# Interface edits in a nanobody designed against a DNA-binding protein

The target is a DNA-binding protein, or possibly one domain of it: MAVTNDELREEFSELGVQILDEVGDLKDKLDQKHHVWKRAEKVAEHFDVSLGSVKSWKRQGLITGYKHDKIVIYDITAIERELFQVTK

The starting binder is a nanobody (VHH) of 116 residues: QVQLQESGGGLVQAGGSLRLSCVASGRSLEDDYDVWFRQAPGKERKFVAAIYGEEPTIAESVKGRFTISRDNAKNTVHLQMNSLKPEDTAVYYCHSLDMETKEHYWGKGTQVTVSS

A model of the two together, with the target as the first chain:
């Protein structure tokens, strides 16, 4: 019982299609999600600032915190675009 | 009409200091969110320091070595860079955000090169 070259090529092609489909799905999810939500500690890590700096930004009205359940989360994508004009 | 012009960059040996200046014309920086960014070759642009009102923010990676200030009489923002390291080598950009209109203004950048 031997696997032919044609059978290997067909299986490899099918795997390639699956990978391309999964990559396409990830790109669609990234395009649909224009926002990345994180708590203040992760915001601080992302921008290389202290937690106190993130709290100061909120107090100064430079960024907006949104209450979700018992925590406050921040939209990193909006901060990058609106406060720093980071282009991707 | 609004222009930001950086100056003070150059070549410096590790451990040295540089003072960058960003002079604005066409608007006052006093009420803006003013930021220094840097971009090393092949890397994404990174936050370095900001000043809003009288409150500075310094990136943790340069805290203790860099300070930011604004001279409202000269409409200038400064970045004092001490104890420079080769990893500080980058183009440094001045940026200003008008908090009322949300317009962004950028300088053309100034090269800082720190040699071993």
């Amino acid at each position: 019982m031997a696997v032919t070259n044609d059978e290997l090529r067909e299986e490899f092609s099918e795997l390639g299609v699956q990978i391309l489909d999964e990559v396409g799905d990830l790109k669609d999810k990234l395009d649909q999600k224009h926002h990345v939500w994180k708590r203040a500690e992760k915001v601080a890590e992302h921008f290389d600032v202290s937690l106190g700096s993130v709290k100061s930004w909120k107090r100064q009205g430079l960024i907006t915190g949104y209450k979700h359940d018992k925590i406050v989360i921040y939209d990193i994508t909006a901060i990058e675009r609106e406060l720093f004009q980071v282009t991707k | 009409q609004v222009q930001l012009q950086e100056s003070g960059g150059g070549l410096v040996q590790a451990g040295g200091s540089l003072r960058l200046s960003c002079v604005a014309s066409g608007r006052s920086l006093e009420d803006d969110y003013d930021v220094w960014f840097r971009q090393a070759p092949g890397k994404e642009r990174k936050f370095v320091a900001a000043i809003y009102g009288e409150e500075p923010t310094i990136a943790e990676s340069v805290k203790g070595r860099f300070t930011i200030s604004r001279d409202n009489a000269k409409n200038t923002v400064h970045l004092q860079m001490n104890s420079l390291k080769p990893e500080d080598t980058a183009v440094y950009y001045c940026h200003s955000l008008d908090m009322e209109t949300k317009e962004h203004y950028w300088g053309k950048g100034t090269q800082v090169t720190v040699s071993s």

Numbering is sequential along each chain and follows no antibody scheme. Target residues are always labelled as such, and all others belong to the binder. The structures and binding effects are computed estimates that only experiments could confirm.

The site has a hydrophobic patch formed by target L62, L83 and F84. In the starting design, Y33 of CDR1 touches all three, while V35, F37 and F47 gather around target F84. From CDR3, L97 meets target L83 and M99 meets target L62. Beside the patch, CDR2 faces a helix carrying target S56, W57, R59 and Q60. At one edge, framework residues E60 and S61 hold the loop at target D48, and at another, H104 and W106 reach target Q85.

## The hydrophobic patch and the adjoining helix

Trial 1 combines Y33→E, Y52→W, H95→D and L97→F. For this set, predicted binding to the target is far lower than for the starting design, which remains the running best. The variant cannot be placed reliably on the target, so its contacts are unknown. Y33 covers the hydrophobic patch and H95 lies at its margin, so a plausible cost is the arrival of two carboxylates at a surface that cannot replace their bound water. The larger side chains at 52 and 97 may also contribute.

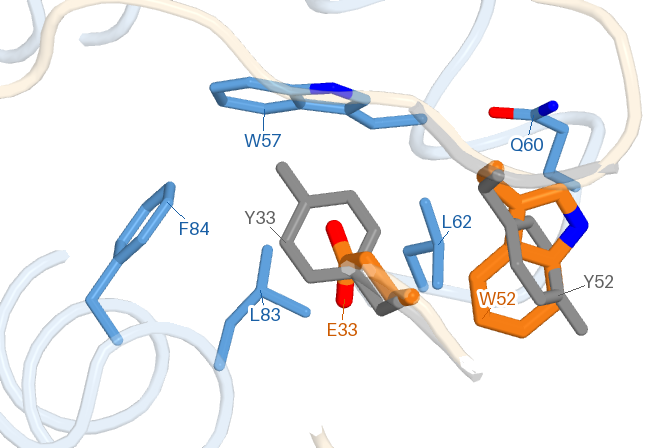
Y33→E and Y52→W are overlaid on the earlier design's pose near target W57, Q60, L62, L83 and F84, with old side chains gray, new ones orange and target residues blue. Only one of the repeated predictions is pictured each time, with dashes for its possible hydrogen bonds; the text counts only contacts that most of the models share.

In trial 2, the single edit T57→M impairs predicted binding. T57 of CDR2 rests against target V49 and W57 and forms a hydrogen bond with the latter. Methionine is longer, more flexible and has no hydroxyl. Loss of the polar contact may explain the result, although the variant yields no dependable pose to show it.

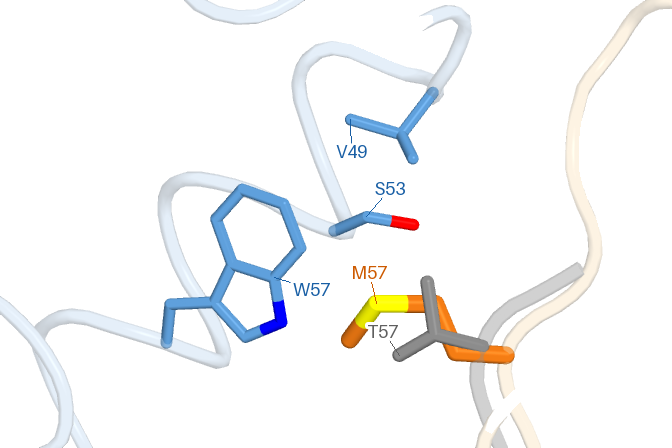
T57→M is shown with target V49, S53 and W57.

Trial 3 makes Y52→W alone. One would expect this variant, compared with the running best, to bind the target more weakly. Y52 of CDR2 lies against target Q60 and L62, where the helix meets the patch. The new contacts are uncertain, but tryptophan is also aromatic, which suggests that the size, shape or hydroxyl of tyrosine matters here.

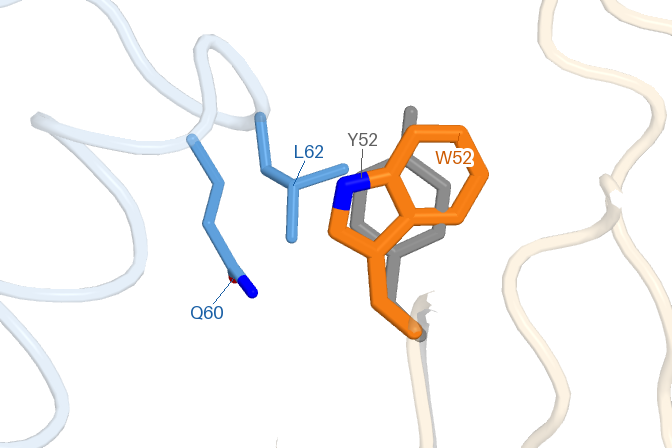
Y52→W is shown beside target Q60 and L62.

For Y52→F, H95→Q, L97→Y and M99→D, made together in trial 4, computed binding is lower. No reliable pose emerges. M99→D puts a charge where a nonpolar side chain meets target L62, and L97→Y brings a larger ring to the contact with target L83. Either could disturb the patch, but neither can be separated from the lost hydroxyl at 52 or the edit at 95.

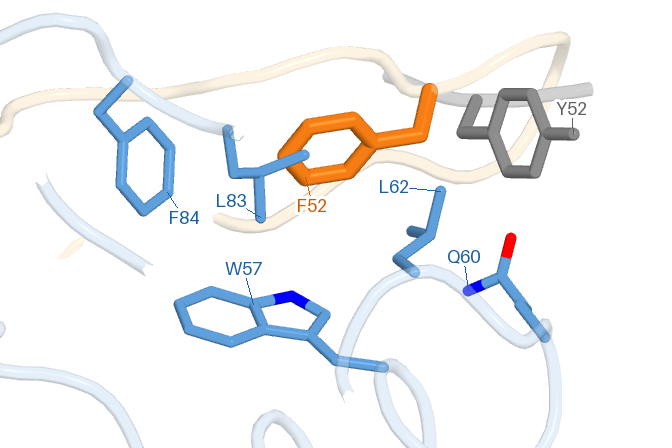
Y52→F is shown with target W57, Q60, L62, L83 and F84.

Trial 5, with Y33→E, Y52→F, E55→D and T57→V, is worth a look because it greatly impairs predicted binding. In the running best, E55 forms a salt bridge with target R59 and hydrogen bonds with target S56 and Q60, which the shorter aspartate may not reach. The set also removes the hydroxyls at 52 and 57 and again places a charge at 33. Without a trustworthy model of the complex, all of these remain possible causes.

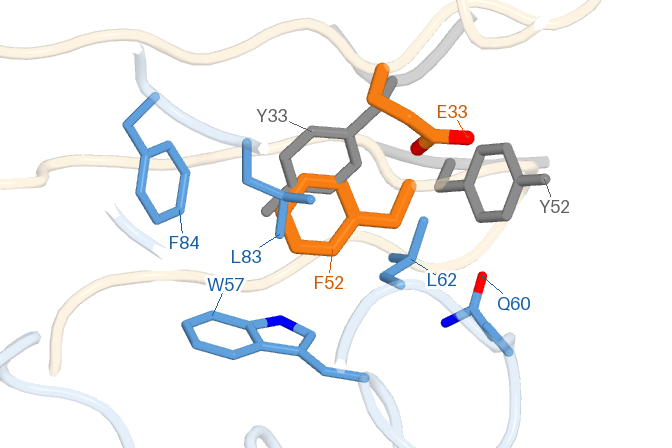
Y52→F and Y33→E are shown near target W57, Q60, L62, L83 and F84.

Trial 6 pairs V35→T with T57→Y. One would expect this variant to bind more tightly than the starting design, and it becomes the running best. Y57 gives up threonine's contact with target V49 and its hydrogen bond to target W57. In exchange, it spreads over target S53, S56, W57 and L62 and forms a hydrogen bond with target S56. In CDR1, T35 makes no steady contact, and Y33 loses touch with target F84. A broad ring with a polar tip plausibly suits this partly aromatic, partly polar helix face, although neither edit is tested alone.

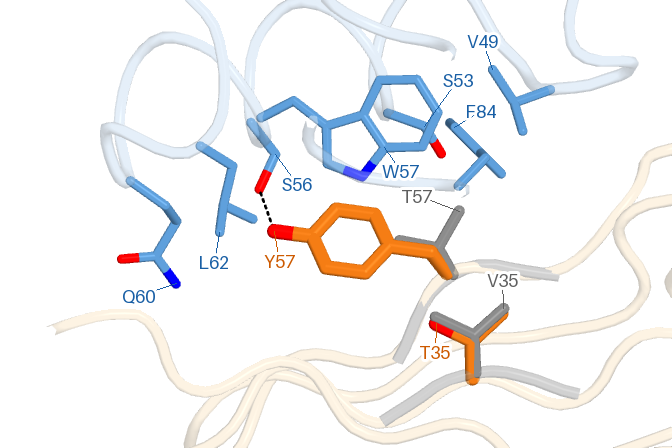
T57→Y and V35→T are shown with target V49, S53, S56, W57, Q60, L62 and F84.

## Target L62 and the segment from target E82 to Q85

For Y52→W, Y57→I, L97→F and H104→I in trial 7, predicted binding is far lower than for the running best. The variant has no well-defined pose. Isoleucine at 57 offers the helix neither a ring nor a hydroxyl, and Y52→W is already unfavorable alone. The CDR3 edits alter the side chains that meet target L83 and Q85, and their share of the loss is unknown.

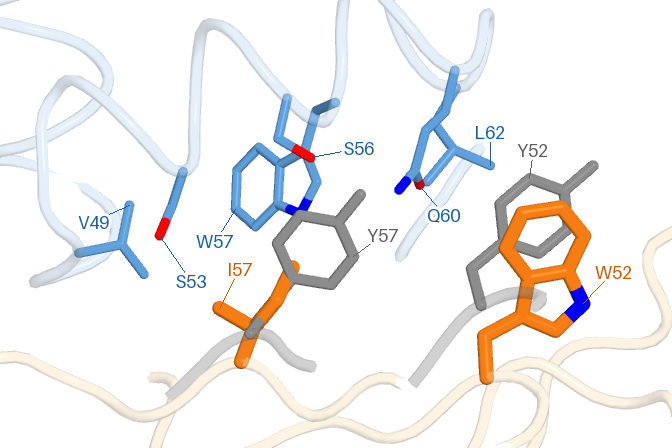
Y57→I and Y52→W are shown with target V49, S53, S56, W57, Q60 and L62.

In trial 8, the pair Y33→I and Y52→N sharply reduces modelled binding. Both tyrosines touch target L62 in the running best, with Y33 also on target L83 and Y52 on target Q60. Two smaller side chains probably leave this surface poorly covered, though their positions cannot be established.

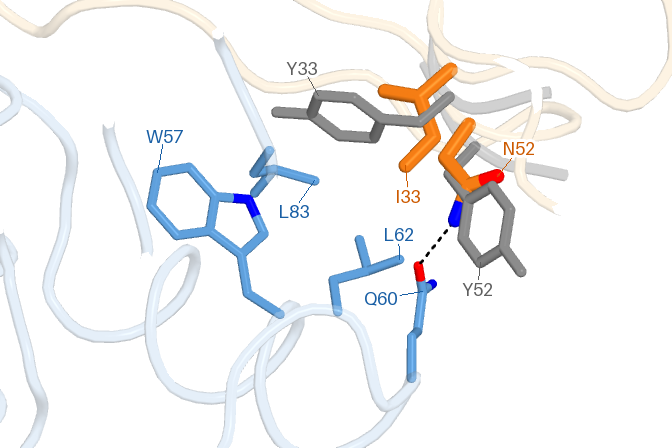
Y33→I and Y52→N are shown near target W57, Q60, L62 and L83.

Trial 9 introduces Y52→F, A59→Y, M99→H and H104→N. The variant is expected to bind much more weakly than the running best. M99 contacts target L62, and histidine is a more polar partner for a leucine. Asparagine has less surface than H104 to offer target Q85, and a tyrosine may not fit where A59 grazes target D48. No dependable pose is available to distinguish these possibilities from an effect at 52.

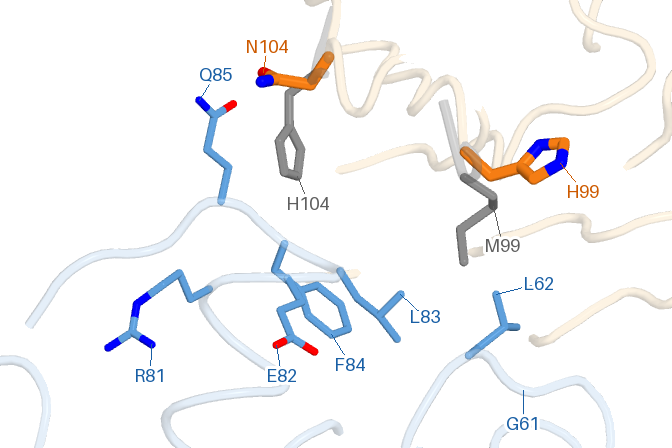
H104→N and M99→H are overlaid on the earlier design's pose near target G61, L62 and the target segment R81 to Q85.

For Y33→F, the only edit in trial 10, predicted binding is higher, and the variant becomes the running best. F33 keeps the contacts with target L62 and L83 and regains target F84. T35 now also meets target F84, while Y57 loses its contact with target L62. The edit removes only a hydroxyl, so the likely explanation is that a wholly nonpolar ring settles better into the hydrophobic patch.

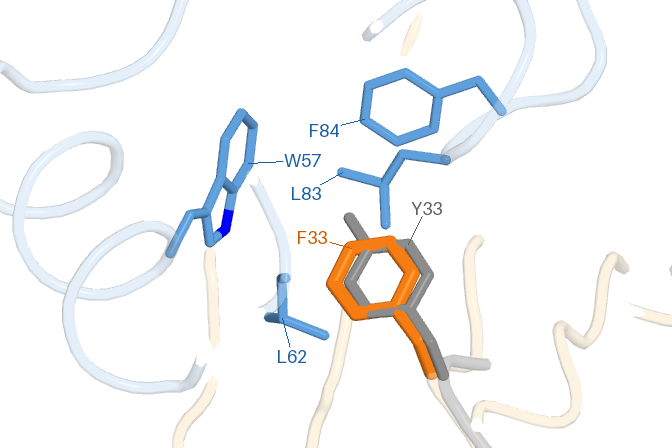
Y33→F is shown with target W57, L62, L83 and F84.

## CDR2 and the polar face of the helix

Trial 11, with Y52→K, E55→D, I58→M and H104→Y, substantially impairs predicted binding. Lysine replaces the ring beside target L62 with a flexible, charged chain, and aspartate shortens the acid that pairs with target R59. Tyrosine may be unable to reproduce the hydrogen bond from H104 to the backbone of target E82, whereas I58 has little contact to lose. The variant's placement is unresolved, so these explanations are tentative.

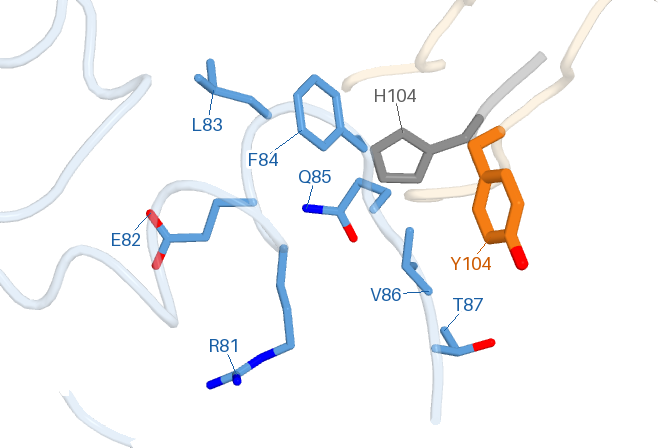
H104→Y is shown beside the target segment from R81 to T87.

Trial 12 makes I58→L. One would expect this variant to bind about as tightly as the running best, and the edit is not retained. Both isomers only brush target D48 and V49. Elsewhere, F37 gains a contact with target V86 and Y57 a hydrogen bond with target Q60, but these additions bring no clear predicted benefit.

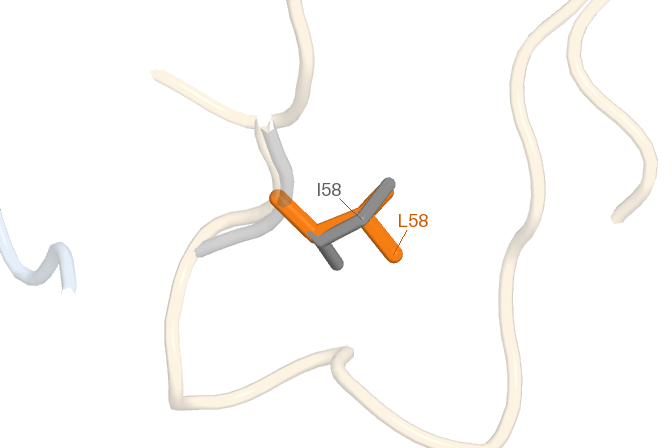
I58→L is shown with no target residue near enough to be drawn.

For D32→S, D34→N, E55→G and I58→L in trial 13, computed binding is higher, and all four edits pass into the running best. Glycine gives up every contact made by E55, but the neighboring E54 takes over the salt bridge with target R59 and the hydrogen bond with target S56. F37 gains target V86, and Y52 loses target Q60. Glycine's backbone freedom may help the loop present E54 to the helix. Positions 32 and 34 make no steady contact before or after, so any effect there is probably indirect, through charge or loop shape. Only I58→L has been tested alone, with little effect, and no single edit can be credited.

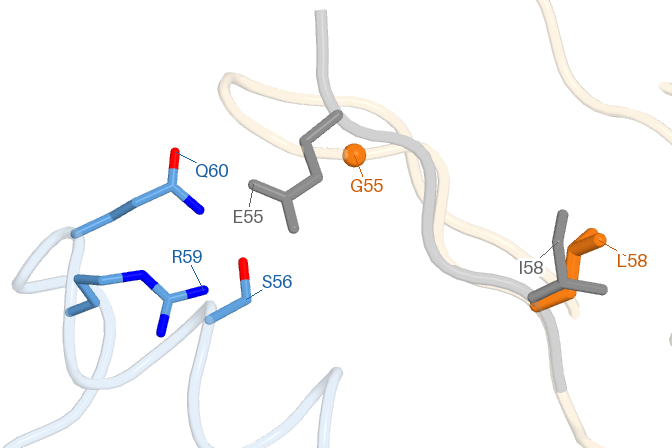
E55→G and I58→L are shown with target S56, R59 and Q60.

## Around target F84 and Q60

In trial 14, F33→S severely impairs predicted binding. F33 spans target L62, L83 and F84, and serine is too small and polar to cover the same surface. Although the variant gives no reliable pose, this isolated edit supports the inference that a large hydrophobic side chain at 33 anchors the interface.

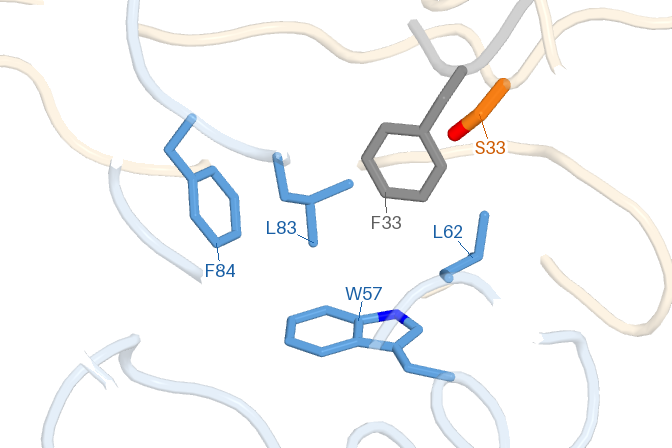
F33→S is shown with target W57, L62, L83 and F84.

Trial 15 pairs F33→Y with E54→N. One would expect this variant, compared with the running best, to bind far more weakly. Y33 still covers the patch and adds a hydrogen bond with target W57. N54 keeps its packing and backbone hydrogen bond with target Q60, but loses the salt bridge with target R59 and the hydrogen bond with target S56. The missing charge pair is a plausible cause, but trial 10 also favors phenylalanine over tyrosine, so both edits may contribute.

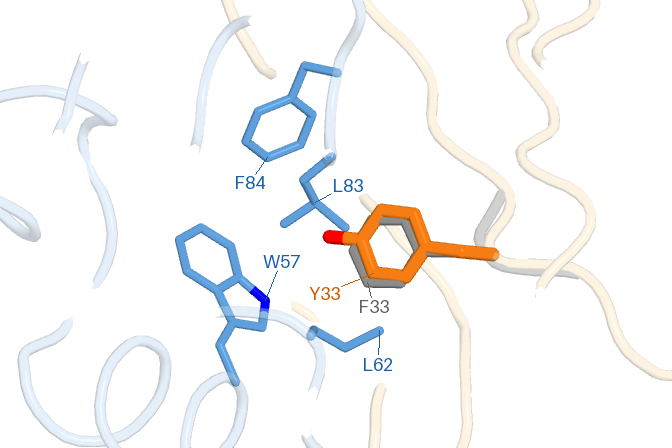
F33→Y is shown beside target W57, L62, L83 and F84.

For G53→D and H95→N in trial 16, predicted binding is lower, and the running best stands. Position 53 only skims target Q60 with either residue. H95 by this stage rests on target F84, whereas N95 merely grazes target Q85. W106 also loses target V86, although Y52 gains target Q60 and H104 gains target F84. Removing the ring at 95 may loosen packing on the patch, and replacing glycine may strain CDR2, but the two effects are not separated.

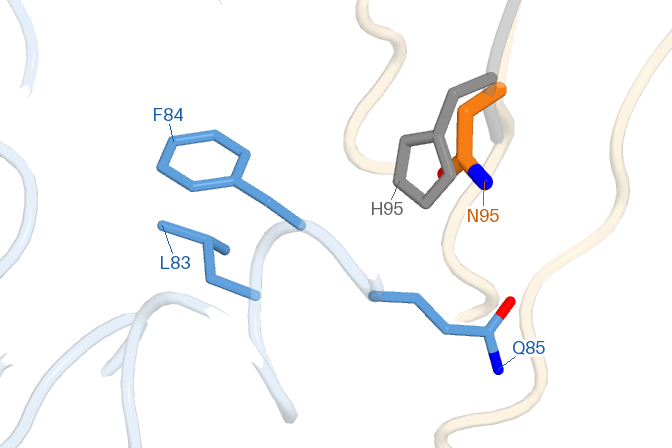
H95→N is shown with target L83, F84 and Q85.

## The whole interface

The best design overall comes from trial 13 and is predicted to bind far better than the start. It carries D32→S, Y33→F, D34→N, V35→T, E55→G, T57→Y and I58→L.

Its sequence is: QVQLQESGGGLVQAGGSLRLSCVASGRSLEDSFNTWFRQAPGKERKFVAAIYGEGPYLAESVKGRFTISRDNAKNTVHLQMNSLKPEDTAVYYCHSLDMETKEHYWGKGTQVTVSS

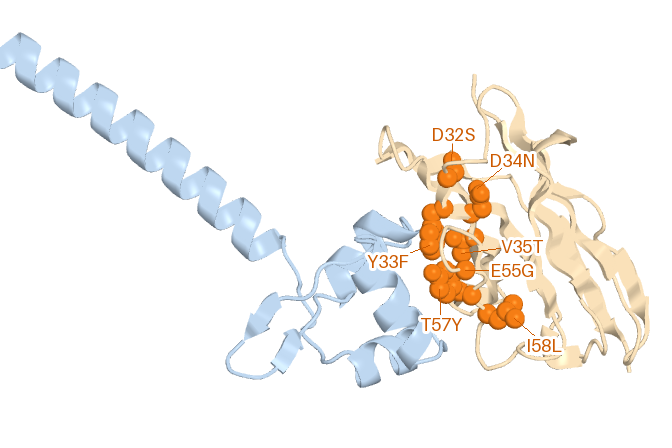
The final complex is shown with the target pale blue, the binder pale orange and the side chains that differ from the start as orange spheres.

The predictions favor a largely nonpolar cover over target L62, L83 and F84. Phenylalanine at 33 is central, supported by T35, F37, F47, Y52, H95, L97 and M99. Along the helix, they favor a hydroxyl-bearing ring at 57 and an acidic side chain that reaches target R59, here E54 next to a glycine at 55. At the edges, E60 and S61 form hydrogen bonds with target D48, H104 with target E82, and W106 with target Q85, although none of these positions is tested alone.

The predictions disfavor serine at 33, tryptophan at 52 and methionine at 57, each as a single edit. Every variant that replaces Y52 or H95 fares worse, as does every variant that brings an acid to the hydrophobic patch, though most of that evidence comes from combined edits. Overall, they favor keeping charge off the patch and placing it on the polar face of the helix, where it has a partner.